# Editing a nanobody against a Gluconobacter histidine kinase domain protein

The target is the signal transduction histidine kinase dimerisation/phosphoacceptor domain-containing protein from Gluconobacter.

Target sequence: MLHPQELKDMSQDPALPPSSTDDSKAFRHDLRNALSPAMLCADILTSHSDESVRKHAGTIVEALEKALRLLKKPTSSQ

Starting nanobody, numbered sequentially: EVKLVESGGGLVQPGGSLRLSCAASGSTDRISLMGWYRQTPGKQRDLVADILRDGSADYGDSVKGRFTISRDNTKNTVYLQMNSLKPEDTAVYYCYGSFLGLSEYWGQGTQVTVSS

The two are predicted to dock like this:
């Protein structure tokens, strides 16, 4: 899971302290998991018989896709 | 089921241009994000560019400013205009489609070779 450079360094050190990038990865993982029920509901609604419901579901899908794109980008180290 | 078919790959000189196309067919309502990944032997597939239905696009750092992704929703087709090509752009380019990361679809890939 870690980059090869970090894996090489771990083979020489018995333990490394957690870094701020680990906290950011955990936050993004938790946020994506929190969004999962919304994604599944939006998926169901895109097949709804009512056209108005399908249109609203499409809007939700586009918003969720943008959120997922932001979660894939590394945050600044601020 | 969704089928993605790429075209437009080939051999080109450094500094040249190519345009890739990818047409989606089948259950295309199950595709919200479309894009391109590329892979060199022994490495993982890297994002080149992706695009949402509203035209919102994102690019890998190494191609920003040189490549342009576009999408025609009425034809369910995504395009990649590749300008100022470099030898490091040599790879197999895969068309990619997804729906919220819940379903993912891949084309068979098209070879792009940039060599003098």
């Amino acid at each position: 899971m870690l980059h090869p450079q970090e894996l090489k360094d771990m083979s020489q050190d018995p333990a490394l302290p957690p870094s701020s990038t680990d906290d950011s990865k955990a936050f993004r993982h938790d946020l994506r998991n929190a969004l999962s029920p919304a994604m599944l509901c939006a998926d169901i609604l895109t097949s709804h018989s009512d056209e108005s419901v399908r249109k609203h579901a499409g809007t939700i899908v586009e918003a969720l896709e943008k959120a997922l794109r932001l979660l894939k980008k590394p945050t600044s180290s601020q | 089921e969704v089928k993605l078919v790429e075209s437009g790959g080939g051999l080109v000189q450094p500094g040249g241009s190519l345009r890739l196309s990818c047409a989606a067919s089948g259950s295309t309502d199950r595709i919200s994000l479309m894009g391109w990944y590329r892979q060199t032997p022994g490495k993982q597939r890297d994002l080149v560019a992706d695009i949402l239905r509203d035209g919102s696009a994102d690019y890998g750092d190494s191609v920003k400013g040189r490549f342009t992704i576009s999408r025609d929703n009425t034809k369910n087709t995504v395009y990649l205009q590749m300008n100022s090509l470099k030898p490091e752009d040599t790879a197999v380019y895969y068309c990619y489609g997804s729906f919220l990361g819940l379903s993912e679809y891949w084309g068979q890939g098209t070879q792009v070779t940039v060599s003098s």

All structures and binding outcomes here are computed predictions, with no measurements behind them.

1. The binder's Arg30, in CDR1, forms a salt bridge with target Asp43. What does R30N do? Result: The design ranks about level with the start, which remains the current lead. Asn30 makes no lasting contact, so the bridge appears dispensable.

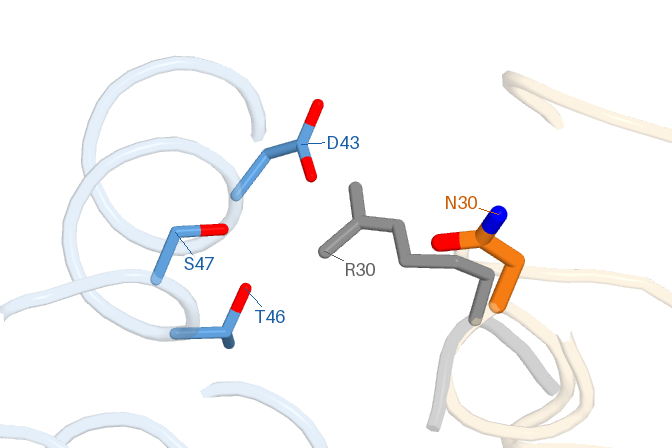
R30N near target Asp43, Thr46 and Ser47, with the old side chain gray, the new one orange and target residues blue. These views use one predicted model apiece and draw its polar contacts as dashes; some don't hold up in repeat predictions, and the text doesn't count them.

2. Binder Leu100, in CDR3, rests against target Met39, Val61, Leu64 and Glu65, while Leu33 grazes target Glu65 and Arg69, and Arg53 grazes target Glu62. How do L33K, R53Y and L100F fare together? Result: They rank far lower, with no reliable pose. Phenylalanine may fit the largely hydrophobic patch poorly, though any of the edits could be responsible.

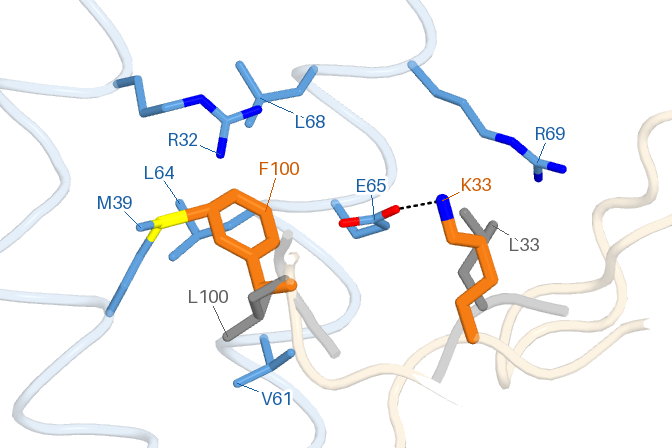
L100F and L33K with target Met39, Val61, Leu64, Glu65 and Arg69.

3. Binder Ser32 hydrogen-bonds to target Glu65, Phe99 lies against target Asp43 and Val61, and Leu100 covers the hydrophobic patch. What follows from S32L, F99V and L100K? Result: The edits are predicted to diminish binding sharply, and the binder's placement becomes uncertain. Losing a hydroxyl and putting a charge among nonpolar side chains are both plausible costs.

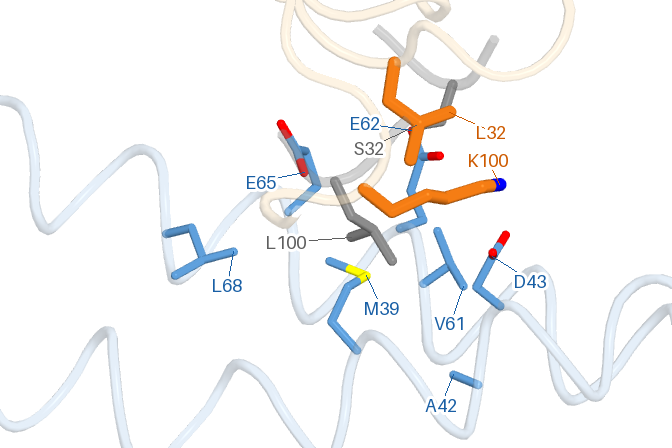
L100K and S32L with target Met39, Val61 and Glu65.

4. In CDR2, Asp50 forms a salt bridge with target Arg69, which binder Ile51 and Ala57 only brush. What about D50G, I51L and A57M? Result: This design scores far below the current lead and has no dependable pose. The missing carboxylate is a likely cause, although that edit is not tested alone.

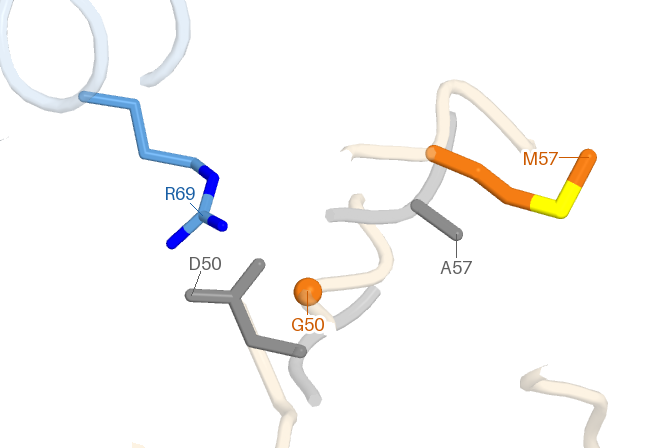
D50G and A57M beside target Arg69.

5. Binder Asp54 pairs with target Lys66 and has a backbone hydrogen bond to the like-charged target Glu62. Binder Leu33 makes only glancing contact, and Leu100 occupies the hydrophobic patch. Do L33Y, D54E and L100I help or hurt? Result: The design ranks worse. Ile100 keeps leucine's contacts and Tyr33 reaches target Lys72, but Glu54 merely rests against Glu62. The lost polar bonds at position 54 may explain the decline.

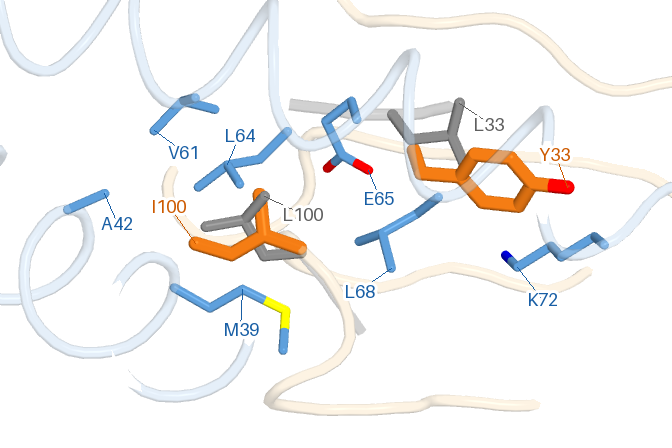
L100I and L33Y with target Met39, Val61, Leu64 and Lys72.

6. Binder Leu52 lies across target Glu65, Lys66 and Arg69; Asp58 touches Arg69 and pairs with target Lys73; Phe99 meets target Asp43 and Val61. Where do L52N, D58P and F99E land? Result: They rank much lower, without a credible pose. Glutamate may repel Asp43, while proline removes a salt bridge and could distort the backbone.

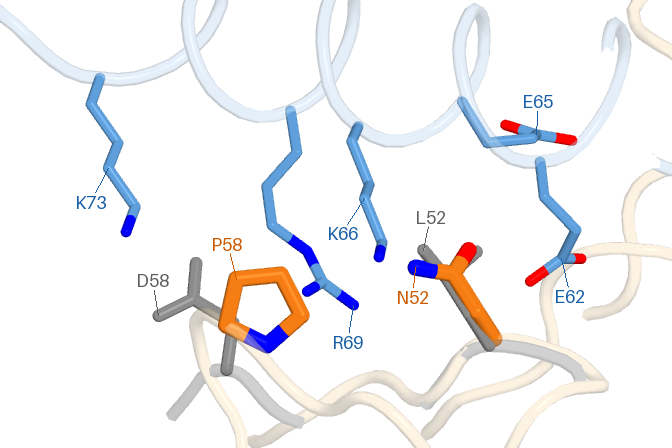
L52N and D58P with target Glu65, Lys66, Arg69 and Lys73.

7. What happens when R30A trims binder Arg30, the partner of target Asp43, to a methyl side chain? Result: The ranking is essentially unchanged, and the current lead stays. Ala30 has no steady contact, again suggesting that this salt bridge contributes little.

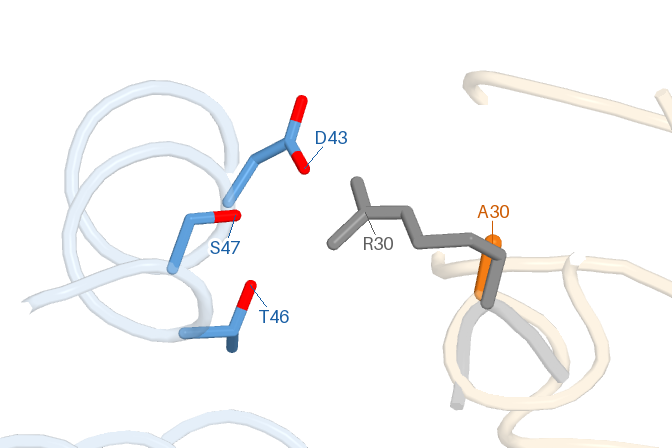
R30A near target Asp43, Thr46 and Ser47.

8. Target Glu65 has a hydrogen bond with binder Ser32, a faint contact with Ser98 and a backbone hydrogen bond with Leu100. How do the binder edits S32E, S98M and L100P perform? Result: A far worse ranking follows, with no trustworthy pose. Glu32 could repel Glu65, and proline lacks the amide hydrogen that the backbone bond may need.

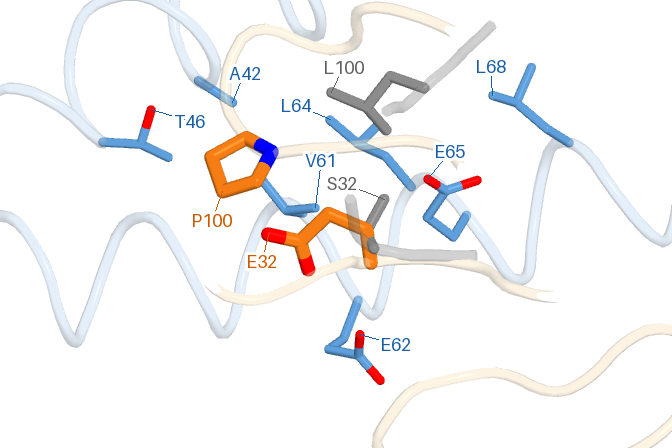
S32E and L100P with target Val61, Glu62, Leu64 and Glu65.

9. In CDR3, Ser98 skims target Glu65, Phe99 meets target Asp43 and Val61, and Leu100 sits on the hydrophobic patch. What do S98K, F99D and L100Y do? Result: They are predicted to diminish binding greatly, and no clear pose emerges. An acid beside Asp43 and a bulky ring at position 100 are both suspects.

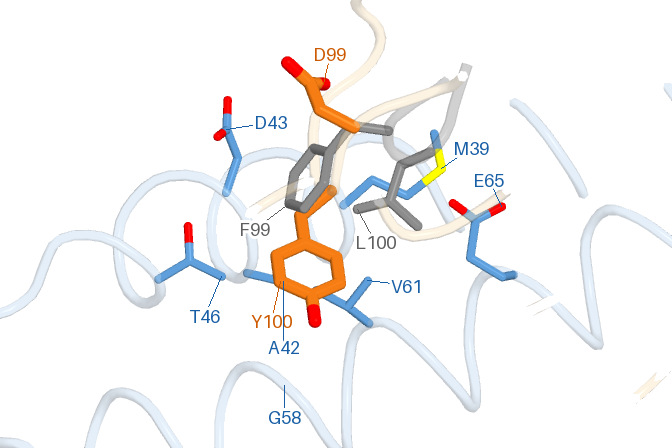
L100Y and F99D with target Met39, Asp43 and Val61.

10. Binder Ser32 and Ser56 hydrogen-bond to target Glu65 and Arg69 respectively, and Leu102 leans on target Leu40 and Asp43. What comes of S32F, S56I and L102V? Result: The design scores far below the current lead. Phe32 spreads over target Gly58, Val61, Glu62 and Glu65, and binder Arg30 gains a bond to the Asp43 backbone. However, both serines' hydrogen bonds vanish, Ile56 hardly engages and Val102 loses steady contact, which probably outweighs the gains.

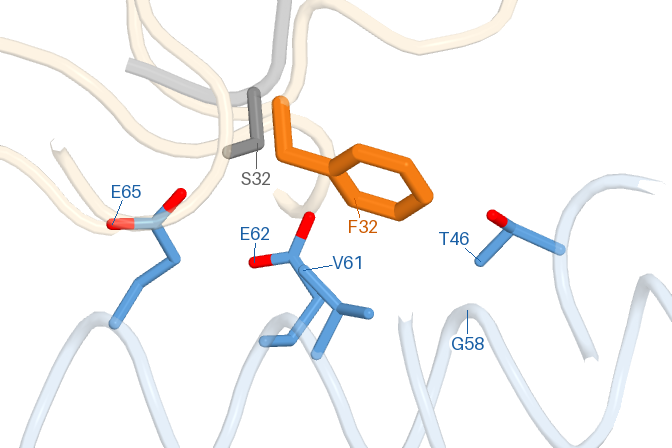
S32F with target Gly58, Val61, Glu62 and Glu65.

11. Binder Asp50 and Asp58 pair with target Arg69 and Lys73, while Leu33 skims target Glu65 and Arg69. How do L33H, D50Y and D58Y compare? Result: They rank far lower, leaving the pose unresolved. Tyrosines cannot form the two salt bridges, a likely handicap against this basic stretch.

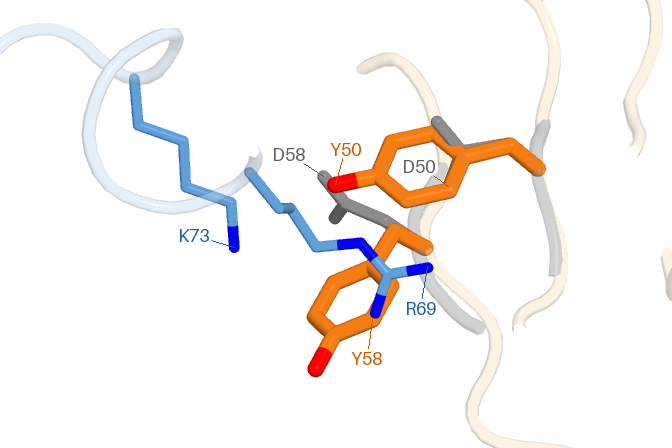
D58Y and D50Y with target Arg69 and Lys73.

12. Binder Arg53 grazes target Glu62, Asp58 pairs with target Lys73, and Leu100 covers the hydrophobic patch. What is the effect of R53V, D58S and L100F? Result: The design ranks much worse and cannot be placed reliably. Like design 2, it removes Arg53 and introduces Phe100, so these effects remain entangled, here with a lost charge at position 58.

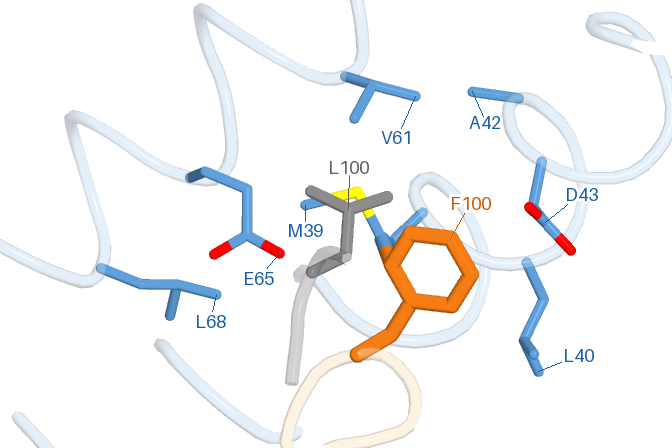
L100F with target Met39, Val61, Glu65 and Leu68.

13. Binder Leu52 lies across target Glu65, Lys66 and Arg69, Ser56 hydrogen-bonds to that arginine, and Phe99 contacts target Asp43 and Val61. Where do L52Q, S56W and F99K land? Result: The design ranks higher and becomes the current lead, carrying all three edits forward. Gln52 keeps leucine's packing and adds hydrogen bonds to target Glu62 and Arg69 and to the backbone of Glu62 and Lys66. Trp56 rests on Lys66 and retains a backbone bond to Arg69. Lys99 forms a salt bridge with Asp43 and a hydrogen bond with target Thr46. Elsewhere, binder Leu33 and Asp50 engage Arg69 more closely, while Asp54 loses its bridge to Lys66. Better polar pairing with these charged helices probably helps, but no single edit can claim the gain.

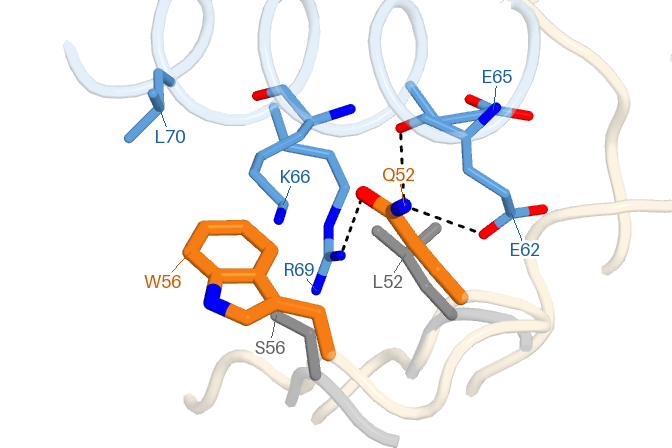
L52Q and S56W with target Glu62, Glu65, Lys66 and Arg69.

14. Binder Ala57 only brushes target Arg69. What does A57L change? Result: The design scores on a par with the current lead, so the edit is not kept. Binder Asp54 regains its bridge to target Lys66 and Lys99 touches target Val61, but Leu57 still only brushes Arg69, suggesting that its bulk goes unused.

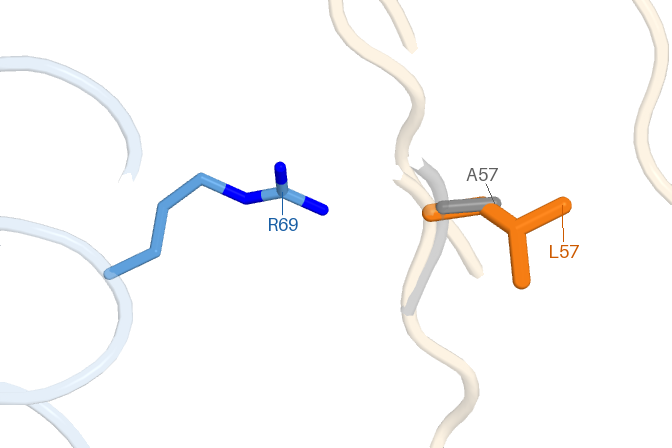
A57L beside target Arg69.

15. Binder Leu102 lies against target Leu40 and Asp43, while Ile51 and Ser98 lightly touch target Arg69 and Glu65 respectively. How do I51T, S98A and L102F fare? Result: They are predicted to diminish binding severely, with no reliable pose. Phenylalanine might crowd the target helix, or the other edits might unsettle the binder's loops.

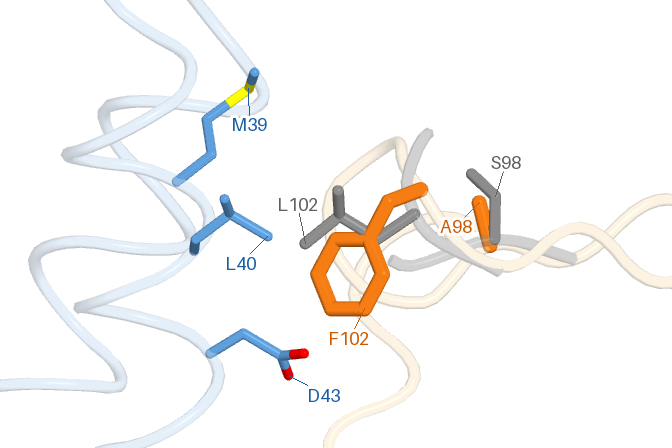
L102F and S98A with target Met39, Leu40 and Asp43.

16. Binder Ser32 hydrogen-bonds to target Glu65, Arg53 now has a backbone bond to target Glu62, and Lys99 engages target Asp43 and Thr46. What about S32T, R53H and K99R? Result: This combination ranks far worse. Thr32 keeps the Glu65 bond and Arg99 the Asp43 bridge, but the Thr46 bond disappears and His53 scarcely reaches Glu62. Either loss could matter, despite added contacts such as Thr32 against target Val61.

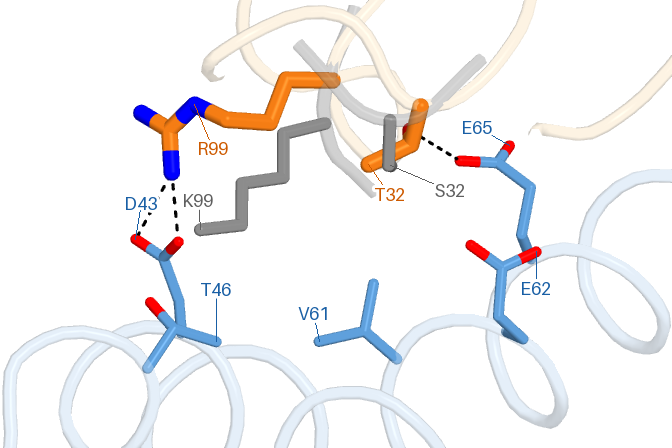
K99R and S32T with target Asp43, Thr46, Val61 and Glu65.

17. Binder Arg53 meets target Glu62 through a backbone hydrogen bond. What does R53T do alone? Result: It scores far below the current lead, and the pose becomes uncertain. One backbone bond hardly explains this; arginine may support the loop or offset nearby negative charge. Its removal may also have hurt designs 2, 12 and 16.

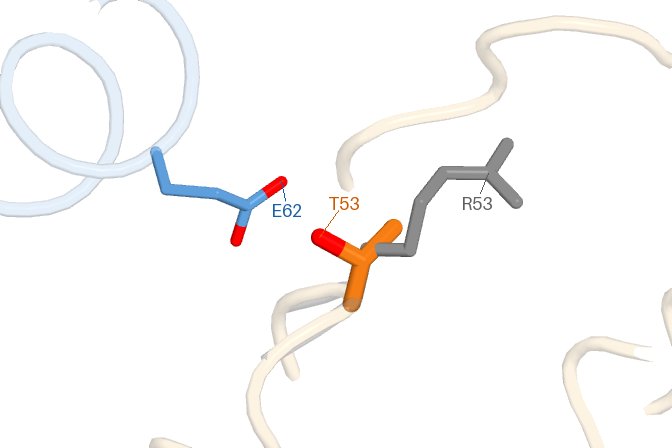
R53T beside target Glu62.

18. Binder Asp54 touches the like-charged target Glu62 and shares a backbone hydrogen bond with it. How does D54N perform? Result: The design ranks much lower, with no dependable pose. The current lead's contacts do not explain this, since the edit should ease repulsion. The bridge to target Lys66 seen in related designs hints that the charge is useful.

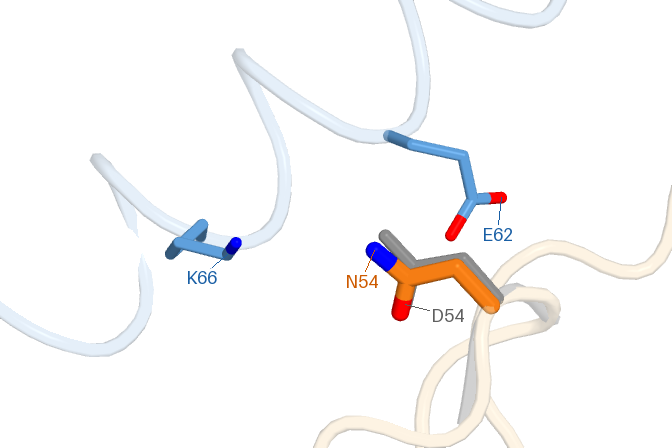
D54N with target Glu62 and Lys66.

19. Binder Trp56 rests on target Lys66 and has a backbone hydrogen bond to target Arg69. What follows from W56D? Result: The edit is predicted to boost binding, and this design becomes the current lead. Asp56 keeps both contacts and adds salt bridges to both residues, so matching their charge appears more valuable than aromatic bulk.

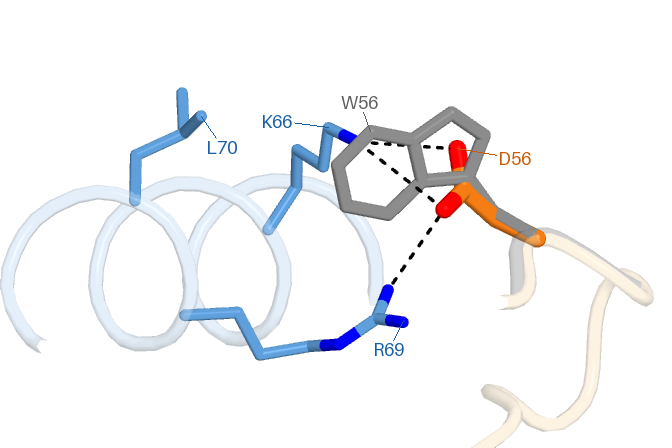
W56D with target Lys66, Arg69 and Leu70.

The best design overall is design 19, which differs from the start by L52Q, S56D and F99K. It ranks higher than the start, and its interface is predicted with moderate confidence.

Final sequence: EVKLVESGGGLVQPGGSLRLSCAASGSTDRISLMGWYRQTPGKQRDLVADIQRDGDADYGDSVKGRFTISRDNTKNTVYLQMNSLKPEDTAVYYCYGSKLGLSEYWGQGTQVTVSS

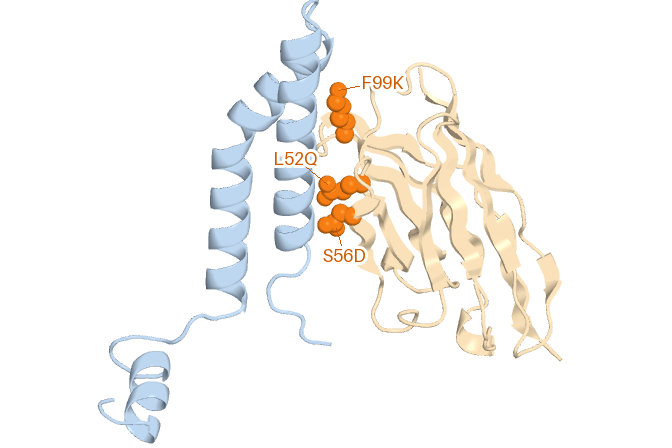
The final complex, with the target pale blue, the binder pale orange and the side chains changed by L52Q, S56D and F99K as orange spheres.

Against this target, the predictions favor an acidic CDR2, with Asp50, Asp56 and Asp58 facing target Lys66, Arg69 and Lys73, and Gln52 hydrogen-bonding along the helix. They also favor keeping binder Arg53 and Asp54, as a single edit at either is very costly. In CDR3, the preferred pattern is Lys99 against target Asp43 and Thr46, Leu100 on the patch formed by target Met39, Val61, Leu64 and Leu68, and Leu102 against target Leu40. In CDR1, a small hydrogen-bonding Ser32 suits target Glu65. Binder positions 30 and 57 tolerate the edits tried.

The predictions discourage acids at binder position 99, bulky or acidic residues at 32, replacing the leucines at 100 and 102, and removing the carboxylates at 50 and 58. These cautions, like the support for Gln52 and Lys99, rest on combined edits and are less certain than the single-edit findings at 53, 54 and 56.